# Reading a Minibinder Interface on an Ester Cyclase, One Swap at a Time

Two neighboring phenylalanines sit in a loop of this target, and the second is the most distinctive feature of the site: a large, flat, greasy side chain offered to whatever docks there. The target is an ester cyclase from Actinomycetes, and the binder is a 78-residue minibinder made of three helices. Structures and outcomes here both come from a structure prediction model's view of the interface; none of them is a lab measurement.

Target sequence: MDTKTVVRQFWAGYESGDLDATWARWVSPALRIHPSSGYEFTRETWLAAEKQLLEAFDDVSVTILDQVAEADRVATRWAVTATQKAPFFGVPSAGRTATLTGTTVDRIAGDQIVEHWAEVGVPQFLQQLTA

Starting binder sequence: SDKAEELYEMALEIIRRYPPAGYMRNEDYEDLWFIFGDLYILMKEDEPELAKKLEERIKRLLEELREQAERQRRRRRQ

A model of the two together, with the target as the first chain:
């Protein structure tokens, strides 16, 4: 499968809301991620973190803004629009709709994500959620 | 347990960098994102009461940091 398509299918799982199925299909058990702390965070850590996002928000819509691929790596520029329904990162819910943007690099093997890097615009997202 | 407290101390170390500055770097938000992920696992499996308590403390500190940043921006505009 084309590397860009693997990543697009992964992101489509966010709109379905079934992240267990998404991880099972598109995320390798051998996944490596690269947090700045050096603490060992796992595939299951990442799944749990993303589940918390979906628990705090309704009406999740994903837009792939751009993709560039070379060999087994794909860079994806994306936007996630969602409406807050519960507290998130210390921001109480006022029912606001906001857009989280980011850029990820994913390495693909066997039609699965085996390595994941992300730069995510959390501060700008939190500002949109506040009154 | 040691894991929940370790995650809490990691979060405190990140938050303590920013009390007067207001805004965290994106890599610090990423680490907090994963810290919340592991606390979520502990809440579901191993230490639900401790993990929940420590998560709520982290969320309260993040709210205070946000409020400090807003006050600082208002002062600069004046």
């Amino acid at each position: 499968m084309d590397t860009k398509t693997v990543v697009r299918q992964f992101w489509a799982g966010y709109e379905s809301g079934d992240l267990d199925a998404t991880w099972a299909r598109w995320v390798s058990p051998a996944l490596r991620i690269h947090p700045s702390s050096g603490y060992e965070f796992t595939r299951e850590t990442w799944l749990a973190a993303e589940k918390q996002l979906l628990e705090a928000f309704d009406d999740v819509s994903v837009t792939i803004l751009d993709q560039v691929a070379e060999a087994d790596r794909v860079a994806t520029r994306w936007a996630v629009t969602a409406t807050q329904k519960a507290p998130f990162f210390g921001v109480p819910s006022a029912g606001r709709t906001a857009t989280l943007t980011g850029t990820t690099v994913d390495r693909i093997a066997g039609d699965q994500i085996v390595e994941h890097w992300a730069e995510v615009g959390v501060p700008q997202f939190l500002q949109q959620l506040t009154a | 347990s040691d894991k929940a407290e370790e995650l809490y101390e990691m979060a405190l170390e990140i938050i303590r960098r920013y009390p007067p500055a207001g805004y965290m770097r994106n890599e610090d938000y990423e680490d907090l994102w994963f810290i919340f992920g592991d606390l979520y696992i502990l809440m579901k499996e191993d230490e639900p009461e401790l993990a929940k308590k420590l998560e709520e403390r982290i969320k309260r500190l993040l709210e205070e940091l946000r409020e400090q940043a807003e006050r600082q921006r208002r002062r600069r505009r004046q």

That second phenylalanine is the target's F89. Around it lie four other kinds of surface. A helix running from E44 to E55 mixes small residues (A48, A49) with polar and acidic ones (E50, Q52, E55). Beside it are the aromatics Y39 and F41, and the loop serines S36 and S37. On the far side, V122, P123 and L126 make a second greasy patch, which continues to Q127 and T130.

The binder meets this surface mostly through its helix 2. There L32, W33, F36 and Y29 pack against F89, D31 hydrogen-bonds to the serines, D38 to T45, and Y40 to E55. Helix 1 adds L7 and M10 against Y39, and helix 3 adds L62 against F89. Each variant below is compared with the working design, meaning the best one so far.

## 1. D38E + I41V

This variant swaps two helix 2 residues, D38E and I41V, and it scores below the starting design. In the start, D38 packs on the target's F41 and T45 and hydrogen-bonds to T45, while I41 packs on E44 and A48. E38 keeps all of its contacts. V41 only grazes E44 and A48, perhaps because valine is smaller than isoleucine. Elsewhere, L7 loses Y39 and D31 loses its bond to the S36 side chain. The two swaps came together, so their shares can't be separated. The starting design remains the working design.

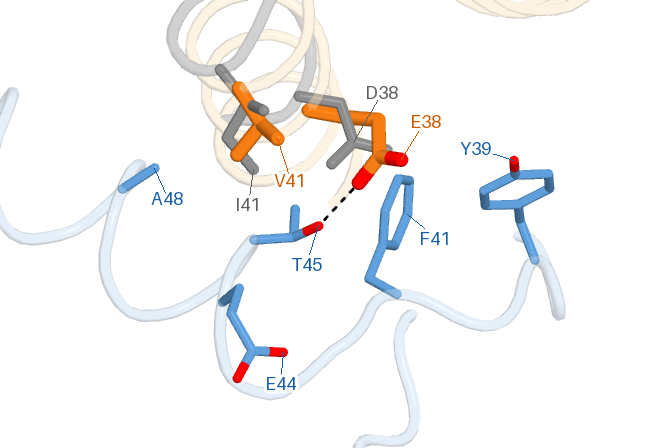
Close-up of D38E and I41V, with the old side chains gray, the new ones orange and the target's Y39, F41, E44, T45 and A48 blue. Here and below, any dashes link polar atoms that lie close in one sampled model; only those that persist from model to model count as bonds in the text.

## 2. Y40F + L62T

Here Y40F, on helix 2, joins L62T, on helix 3. The predicted effect is negative. Y40 packs on the target's A48, Q52 and E55 and hydrogen-bonds to E55. F40 still packs there, and on K51 too, but without a hydroxyl it has no hydrogen bond to offer E55. L62 packs on F89, whereas T62 holds no steady contact. The binder also settles into a shifted pose, in which Y29 loses F89 and L7 and M10 lose Y39. Either swap could be responsible, and the working design is unchanged.

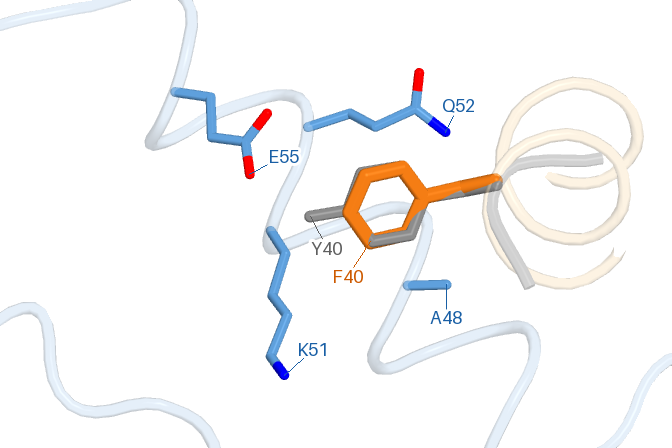
Close-up of Y40F beside the target's A48, K51, Q52 and E55.

## 3. Y40R

The next variant makes a single swap at the same helix 2 position, Y40R. It is superior by the score. The tyrosine's hydrogen bond to the target's E55 gives way to a salt bridge from R40, which also packs on Q52, though contact with A48 is gone. A positive side chain facing an acidic one is a likely reason for the gain. Nearby, N26 now bonds to the backbone of V122 and packs on P123, and E30 bonds to S36, while D31 loses its bonds to S36. Y40R is carried forward, and this variant becomes the working design.

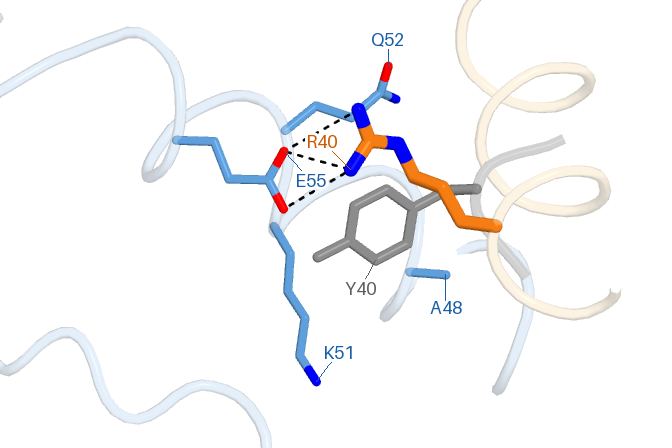
Close-up of Y40R beside the target's A48, K51, Q52 and E55.

## 4. M10R + G37M

This variant combines M10R on helix 1 with G37M on helix 2, and it scores far below the working design. R10 packs on the target's Y39, just as M10 did. The larger change is at position 37, where glycine only grazes the target helix. M37 packs on A49, Q52 and F88, and its backbone hydrogen-bonds to Q52. Yet the whole pose shifts, costing Y29 its contact with F89 and L7 its contact with Y39. A bulky side chain where there was none may force that shift, but the pairing leaves this open. Neither swap is kept.

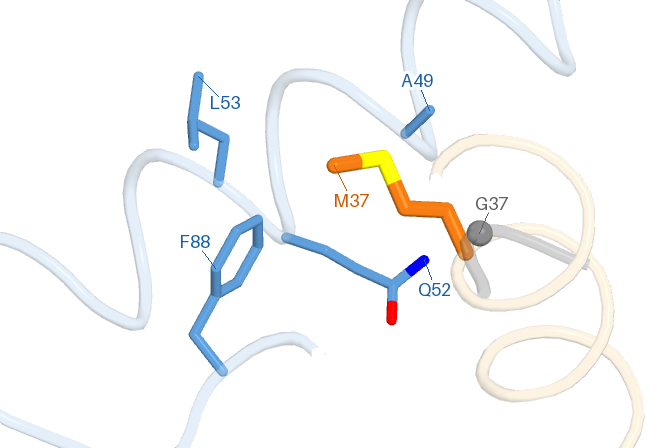
Close-up of G37M, with the old binder laid onto the new pose, beside the target's A49, Q52, L53 and F88.

## 5. F34Y + E63R

F34Y on helix 2 and E63R on helix 3 are tried together, and the result is roughly level with the working design. F34 packs on the target's Y39, F41, T45, W46 and A49. Y34 keeps all of these except T45, as might be expected from two aromatic rings of similar size. On helix 3, E63 packs on G90, while R63 packs on P92 instead. R66 trades P92 for T130. With no clear gain, neither swap is adopted.

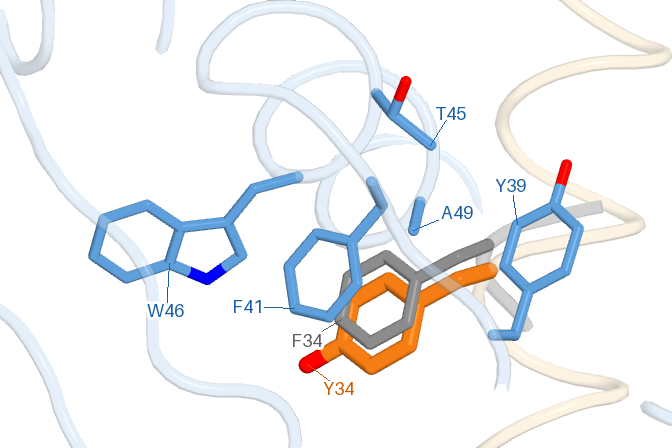
Close-up of F34Y beside the target's Y39, F41, T45, W46 and A49.

## 6. D31E + D38Y

Two helix 2 aspartates change here, D31E and D38Y. Predicted affinity is much lower. D31 hydrogen-bonds to the target's S37 and packs on Y39; E31 packs on S37 but has no hydrogen bond. D38 bonds to both Y39 and T45, whereas Y38 packs on those two and bonds to the backbone of E40. The pose shifts, and L7 and M10 both lose Y39. Replacing a small, charged side chain with a large aromatic one may be hard to accommodate, though the drop can't be assigned to either swap. The working design stays.

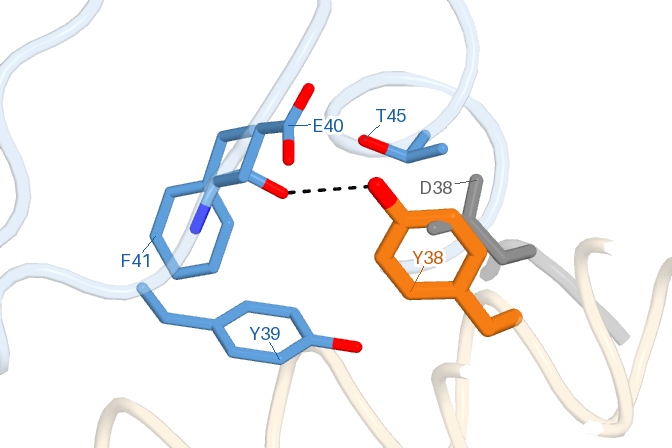
Close-up of D38Y beside the target's Y39, E40, F41 and T45.

## 7. L32Y

A single helix 2 swap, L32Y, is computed to be strongly unfavorable. This is instructive, because the local contacts look fine: L32 packs on the target's F89, and Y32 does the same while adding a hydrogen bond to F89's backbone. The trouble shows elsewhere. The pose shifts, L7 and M10 come off Y39, and N26 loses its bond to the V122 backbone. Tyrosine is bigger than leucine, so it may push the helix out of place. L32 is retained.

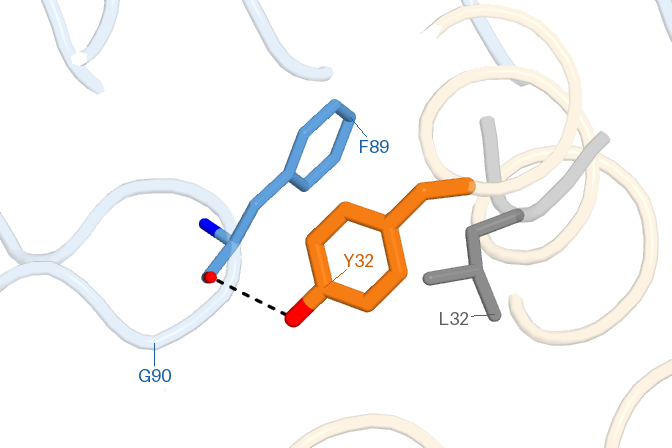
Close-up of L32Y beside the target's F89 and G90.

## 8. E30T + K44W

This variant pairs E30T with K44W, both on helix 2, and it is inferior by the score. E30 hydrogen-bonds to the target's S36 but sits near E119, a residue of like charge. T30 escapes that repulsion and loses the bond, making no steady contact. K44 lies near the target's K51, again like beside like, and W44 finds no steady contact either. D31 and F34 also lose Y39. A lost hydrogen bond is a plausible cost, but the swaps are not separated. Both are dropped.

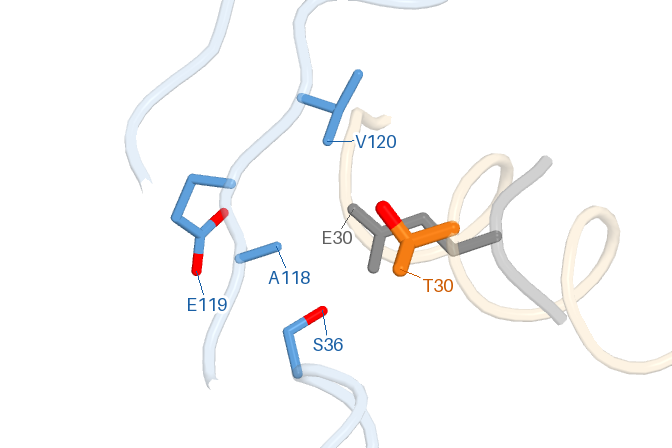
Close-up of E30T beside the target's S36, A118, E119 and V120.

## 9. W33Y

W33Y swaps one helix 2 aromatic for another, and the score barely moves. W33 packs on the target's A49, L53, F88 and F89, hydrogen-bonds to E50, and bonds through its own backbone to Q52. Y33 keeps A49, L53, F89 and the bond to E50, and adds one to the backbone of A49. F88 and the backbone bond to Q52 are lost. The smaller ring seems to do much the same job. The tryptophan stays in the working design.

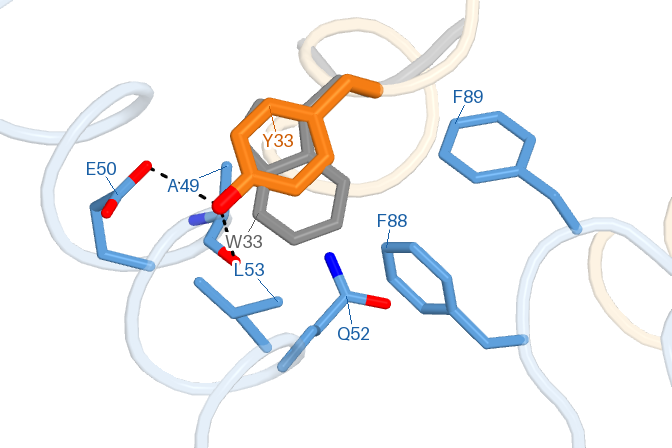
Close-up of W33Y beside the target's A49, E50, Q52, L53, F88 and F89.

## 10. N26V

At the start of helix 2, N26V produces no real change in the score. N26 hydrogen-bonds to the backbone of the target's V120 and V122 and packs on P123. V26, which has a greasy side chain, can make neither bond but still packs on P123. That shared contact may offset part of the loss; the contacts alone do not show why the two come out even. The working design keeps its asparagine.

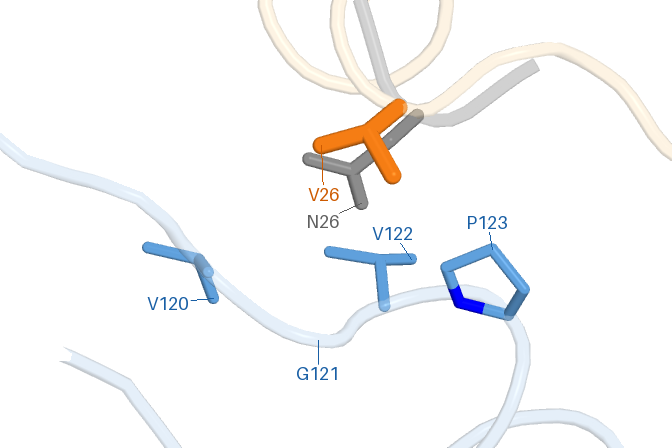
Close-up of N26V beside the target's V120, G121, V122 and P123.

## 11. W33F

Position 33 returns with W33F, which comes out about even with the working design. F33 packs on the target's A49, E50, L53 and F89. It gives up F88, the side-chain hydrogen bond to E50 and the backbone bond to Q52. Since tyrosine and phenylalanine both hold level here, aromatic packing probably matters more at this position than the bond to E50. The swap is not carried forward.

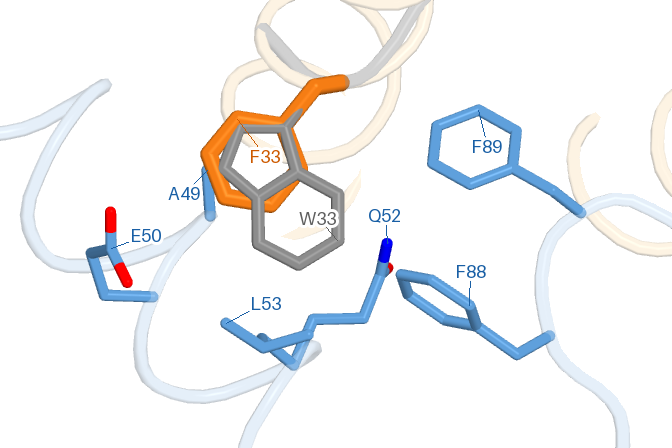
Close-up of W33F beside the target's A49, E50, Q52, L53, F88 and F89.

## 12. R40S

R40S revisits the arginine gained earlier, and its predicted affinity is lower. R40 packs on the target's Q52 and forms a salt bridge with E55. S40 only grazes A48 and Q52, and no longer reaches E55. Serine is short and uncharged, so losing the salt bridge is the likeliest cost. I41 also loses T45. R40 remains.

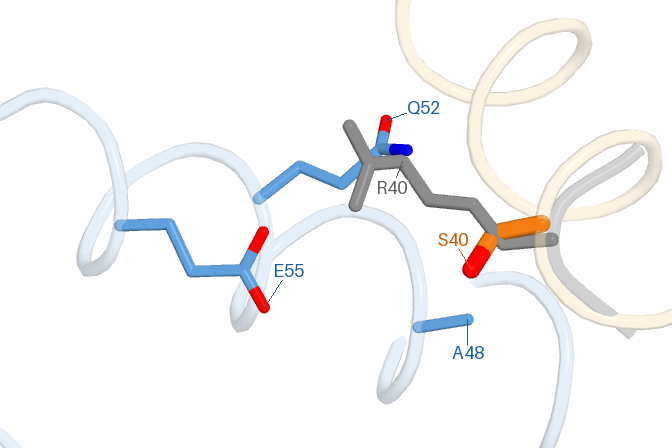
Close-up of R40S beside the target's A48, Q52 and E55.

## 13. L32F

L32F puts another aromatic at position 32, and it scores below the working design. As with tyrosine, the direct contact survives: F32 packs on the target's F89 just as L32 does. L7 and M10 lose Y39, however, and N26 loses the V122 backbone, the same contacts that went missing with L32Y. I15 picks up F89, which doesn't make up the difference. The extra size of an aromatic ring again looks like the likely problem. The leucine stays.

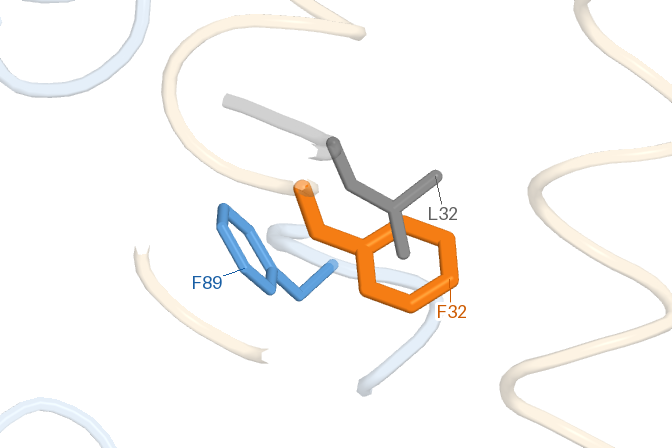
Close-up of L32F beside the target's F89.

## 14. K44R

K44R, on helix 2, leaves the score essentially where it was. K44 sits near the target's K51, a like charge, without packing on anything. R44 just grazes A48. One positive side chain replaces another at the edge of the interface, so little change is unsurprising. The lysine is kept.

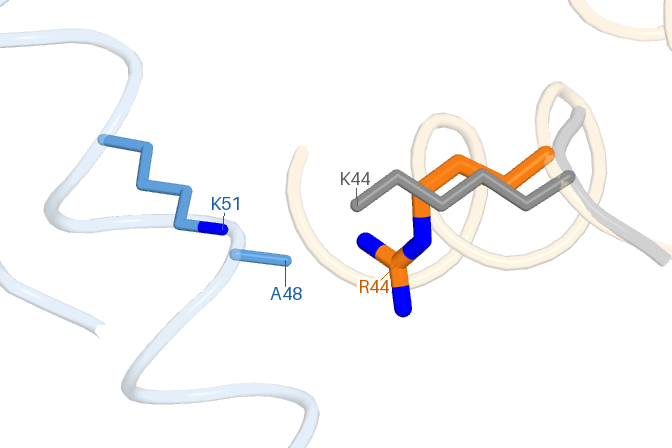
Close-up of K44R beside the target's A48 and K51.

## 15. Y29Q + G37T

This helix 2 variant joins Y29Q to G37T, and the predicted effect is strongly negative. Y29 packs on the target's F89, V122, P123 and L126; Q29 keeps only P123. That is a large loss of greasy contact, and glutamine's polarity probably suits the patch poorly. T37, for its part, gains packing on T45, A48 and A49 and a hydrogen bond to Q52, while W33 loses E50 and L53. How much of the drop belongs to each swap is unknown. Neither is kept.

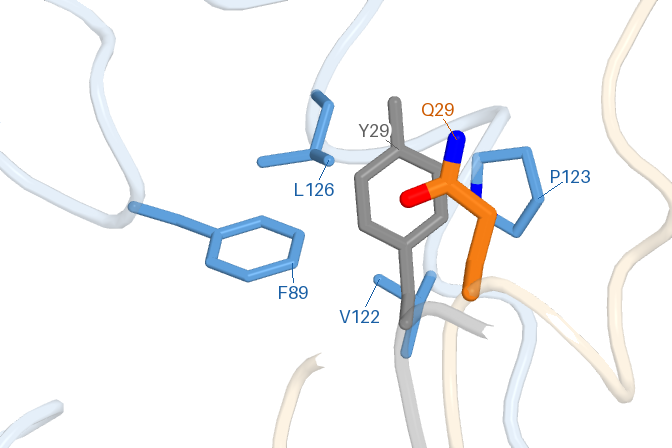
Close-up of Y29Q beside the target's F89, V122, P123 and L126.

## 16. Y23Q

Y23Q changes a loop residue just before helix 2, and it scores on a par with the working design. Y23 packs on the target's Q127, whereas Q23 holds no steady contact. L62 also loses F89, and R66 loses P92. The contacts would suggest a cost, and they don't explain why none appears. Y23 stays in place.

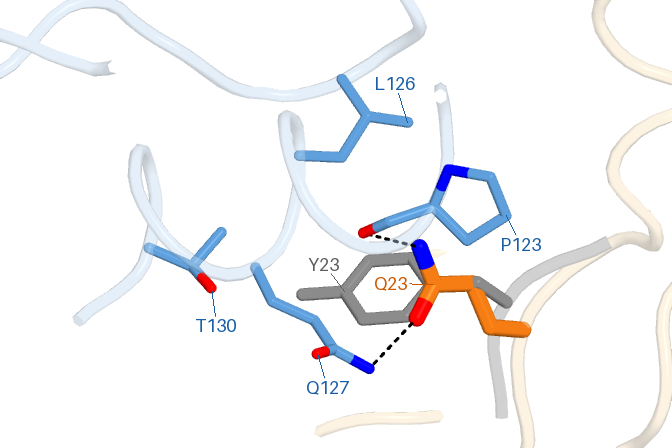
Close-up of Y23Q beside the target's P123, L126, Q127 and T130.

## 17. M10R + Y23F

M10R on helix 1 comes back, now paired with Y23F in the loop. This variant scores above the working design. R10 packs on the target's Y39, as M10 did. F23 packs on L126, Q127 and T130, where Y23 reached only Q127. Losing the hydroxyl makes the ring greasier, which may suit L126, though M10R could contribute as well. R66 exchanges P92 for G90. Both swaps are carried forward along with Y40R, and this is the new working design.

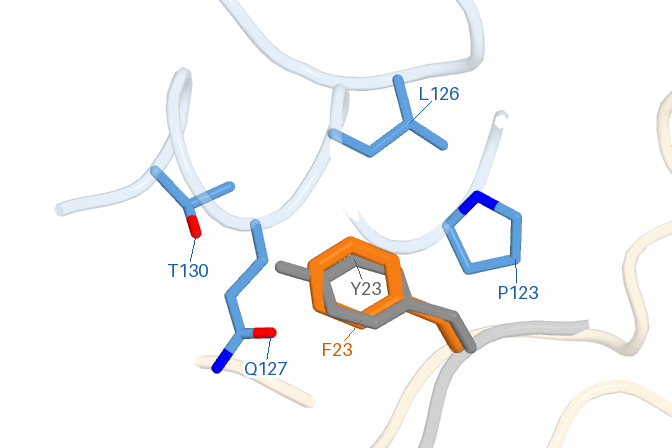
Close-up of Y23F beside the target's P123, L126, Q127 and T130.

## 18. D31S + G37F

On helix 2, D31S is combined with G37F. The pair is computed to be highly unfavorable. D31's hydrogen bond to the target's S37 is lost, and S31 only grazes that residue. F37 packs on A49, Q52, L53 and F88, with a backbone bond to Q52, where glycine merely grazed. Even so, the pose shifts, R10 comes off Y39, and F23 loses L126 and Q127. Bulk at position 37 may again be displacing the helix, but D31S clouds the reading. The working design stands.

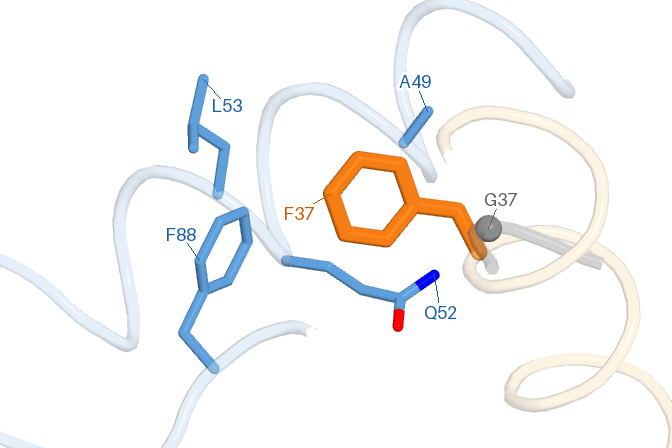
Close-up of G37F, with the old binder laid onto the new pose, beside the target's A49, Q52, L53 and F88.

## 19. R40K

R40K keeps the positive charge at position 40 but is inferior by the score. K40 retains the salt bridge with the target's E55 and loses the packing on Q52. F23, some way off, also loses T130. Charge alone therefore seems not to be enough; arginine's larger head group may matter for covering Q52. R40 is kept.

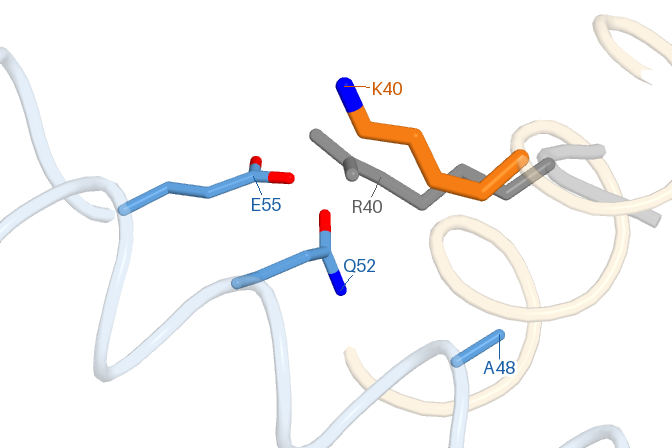
Close-up of R40K beside the target's A48, Q52 and E55.

## The best design

The best design is the variant with M10R + Y23F, built on Y40R. It differs from the start at those three positions, and its predicted affinity is far higher.

Best binder sequence: SDKAEELYERALEIIRRYPPAGFMRNEDYEDLWFIFGDLRILMKEDEPELAKKLEERIKRLLEELREQAERQRRRRRQ

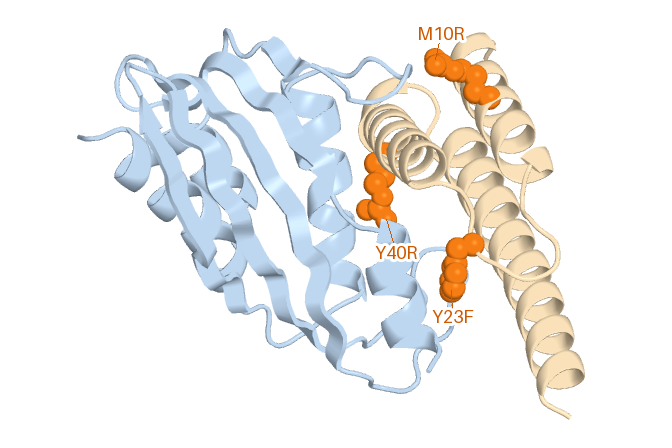
The whole complex, with the target pale blue, the binder pale orange and the side chains that differ from the start (R10, F23 and R40) as orange spheres.

## What this target wants from a binder

The predictions favor a binder whose helix 2 lies close against the target's helix and F89, with each side chain sized to its place.

The clearest lesson is at position 40, facing E55 and Q52. Arginine beats tyrosine, serine and lysine there, so the site appears to want a positive charge and packing on Q52 together. Position 32, against F89, wants leucine: both larger aromatics score lower even though they still touch F89. Position 33 is more forgiving, since tryptophan, tyrosine and phenylalanine perform alike. An aromatic there seems sufficient, and nothing else was tried.

Other lessons carry more doubt. Glycine at 37 looks worth keeping, because methionine, threonine and phenylalanine all coincide with large drops, but each arrived with a second swap. The same caution applies to a greasy aromatic at 29 over V122, P123 and L126, and to aspartates at 31 and 38 near S37, Y39 and T45. At 23, phenylalanine gains contact with L126 and T130 in a better variant, yet it came with M10R, and glutamine alone cost nothing. Arginine at 10 appears in both a much worse and a better pair, so its own effect is unsettled.

Positions 26 and 44 tolerate the single swaps tried, to valine and arginine respectively. What the predictions advise against is adding bulk where the helix sits close, and judging a swap by its new contacts alone: several variants gain local contacts while the pose shifts and others are lost.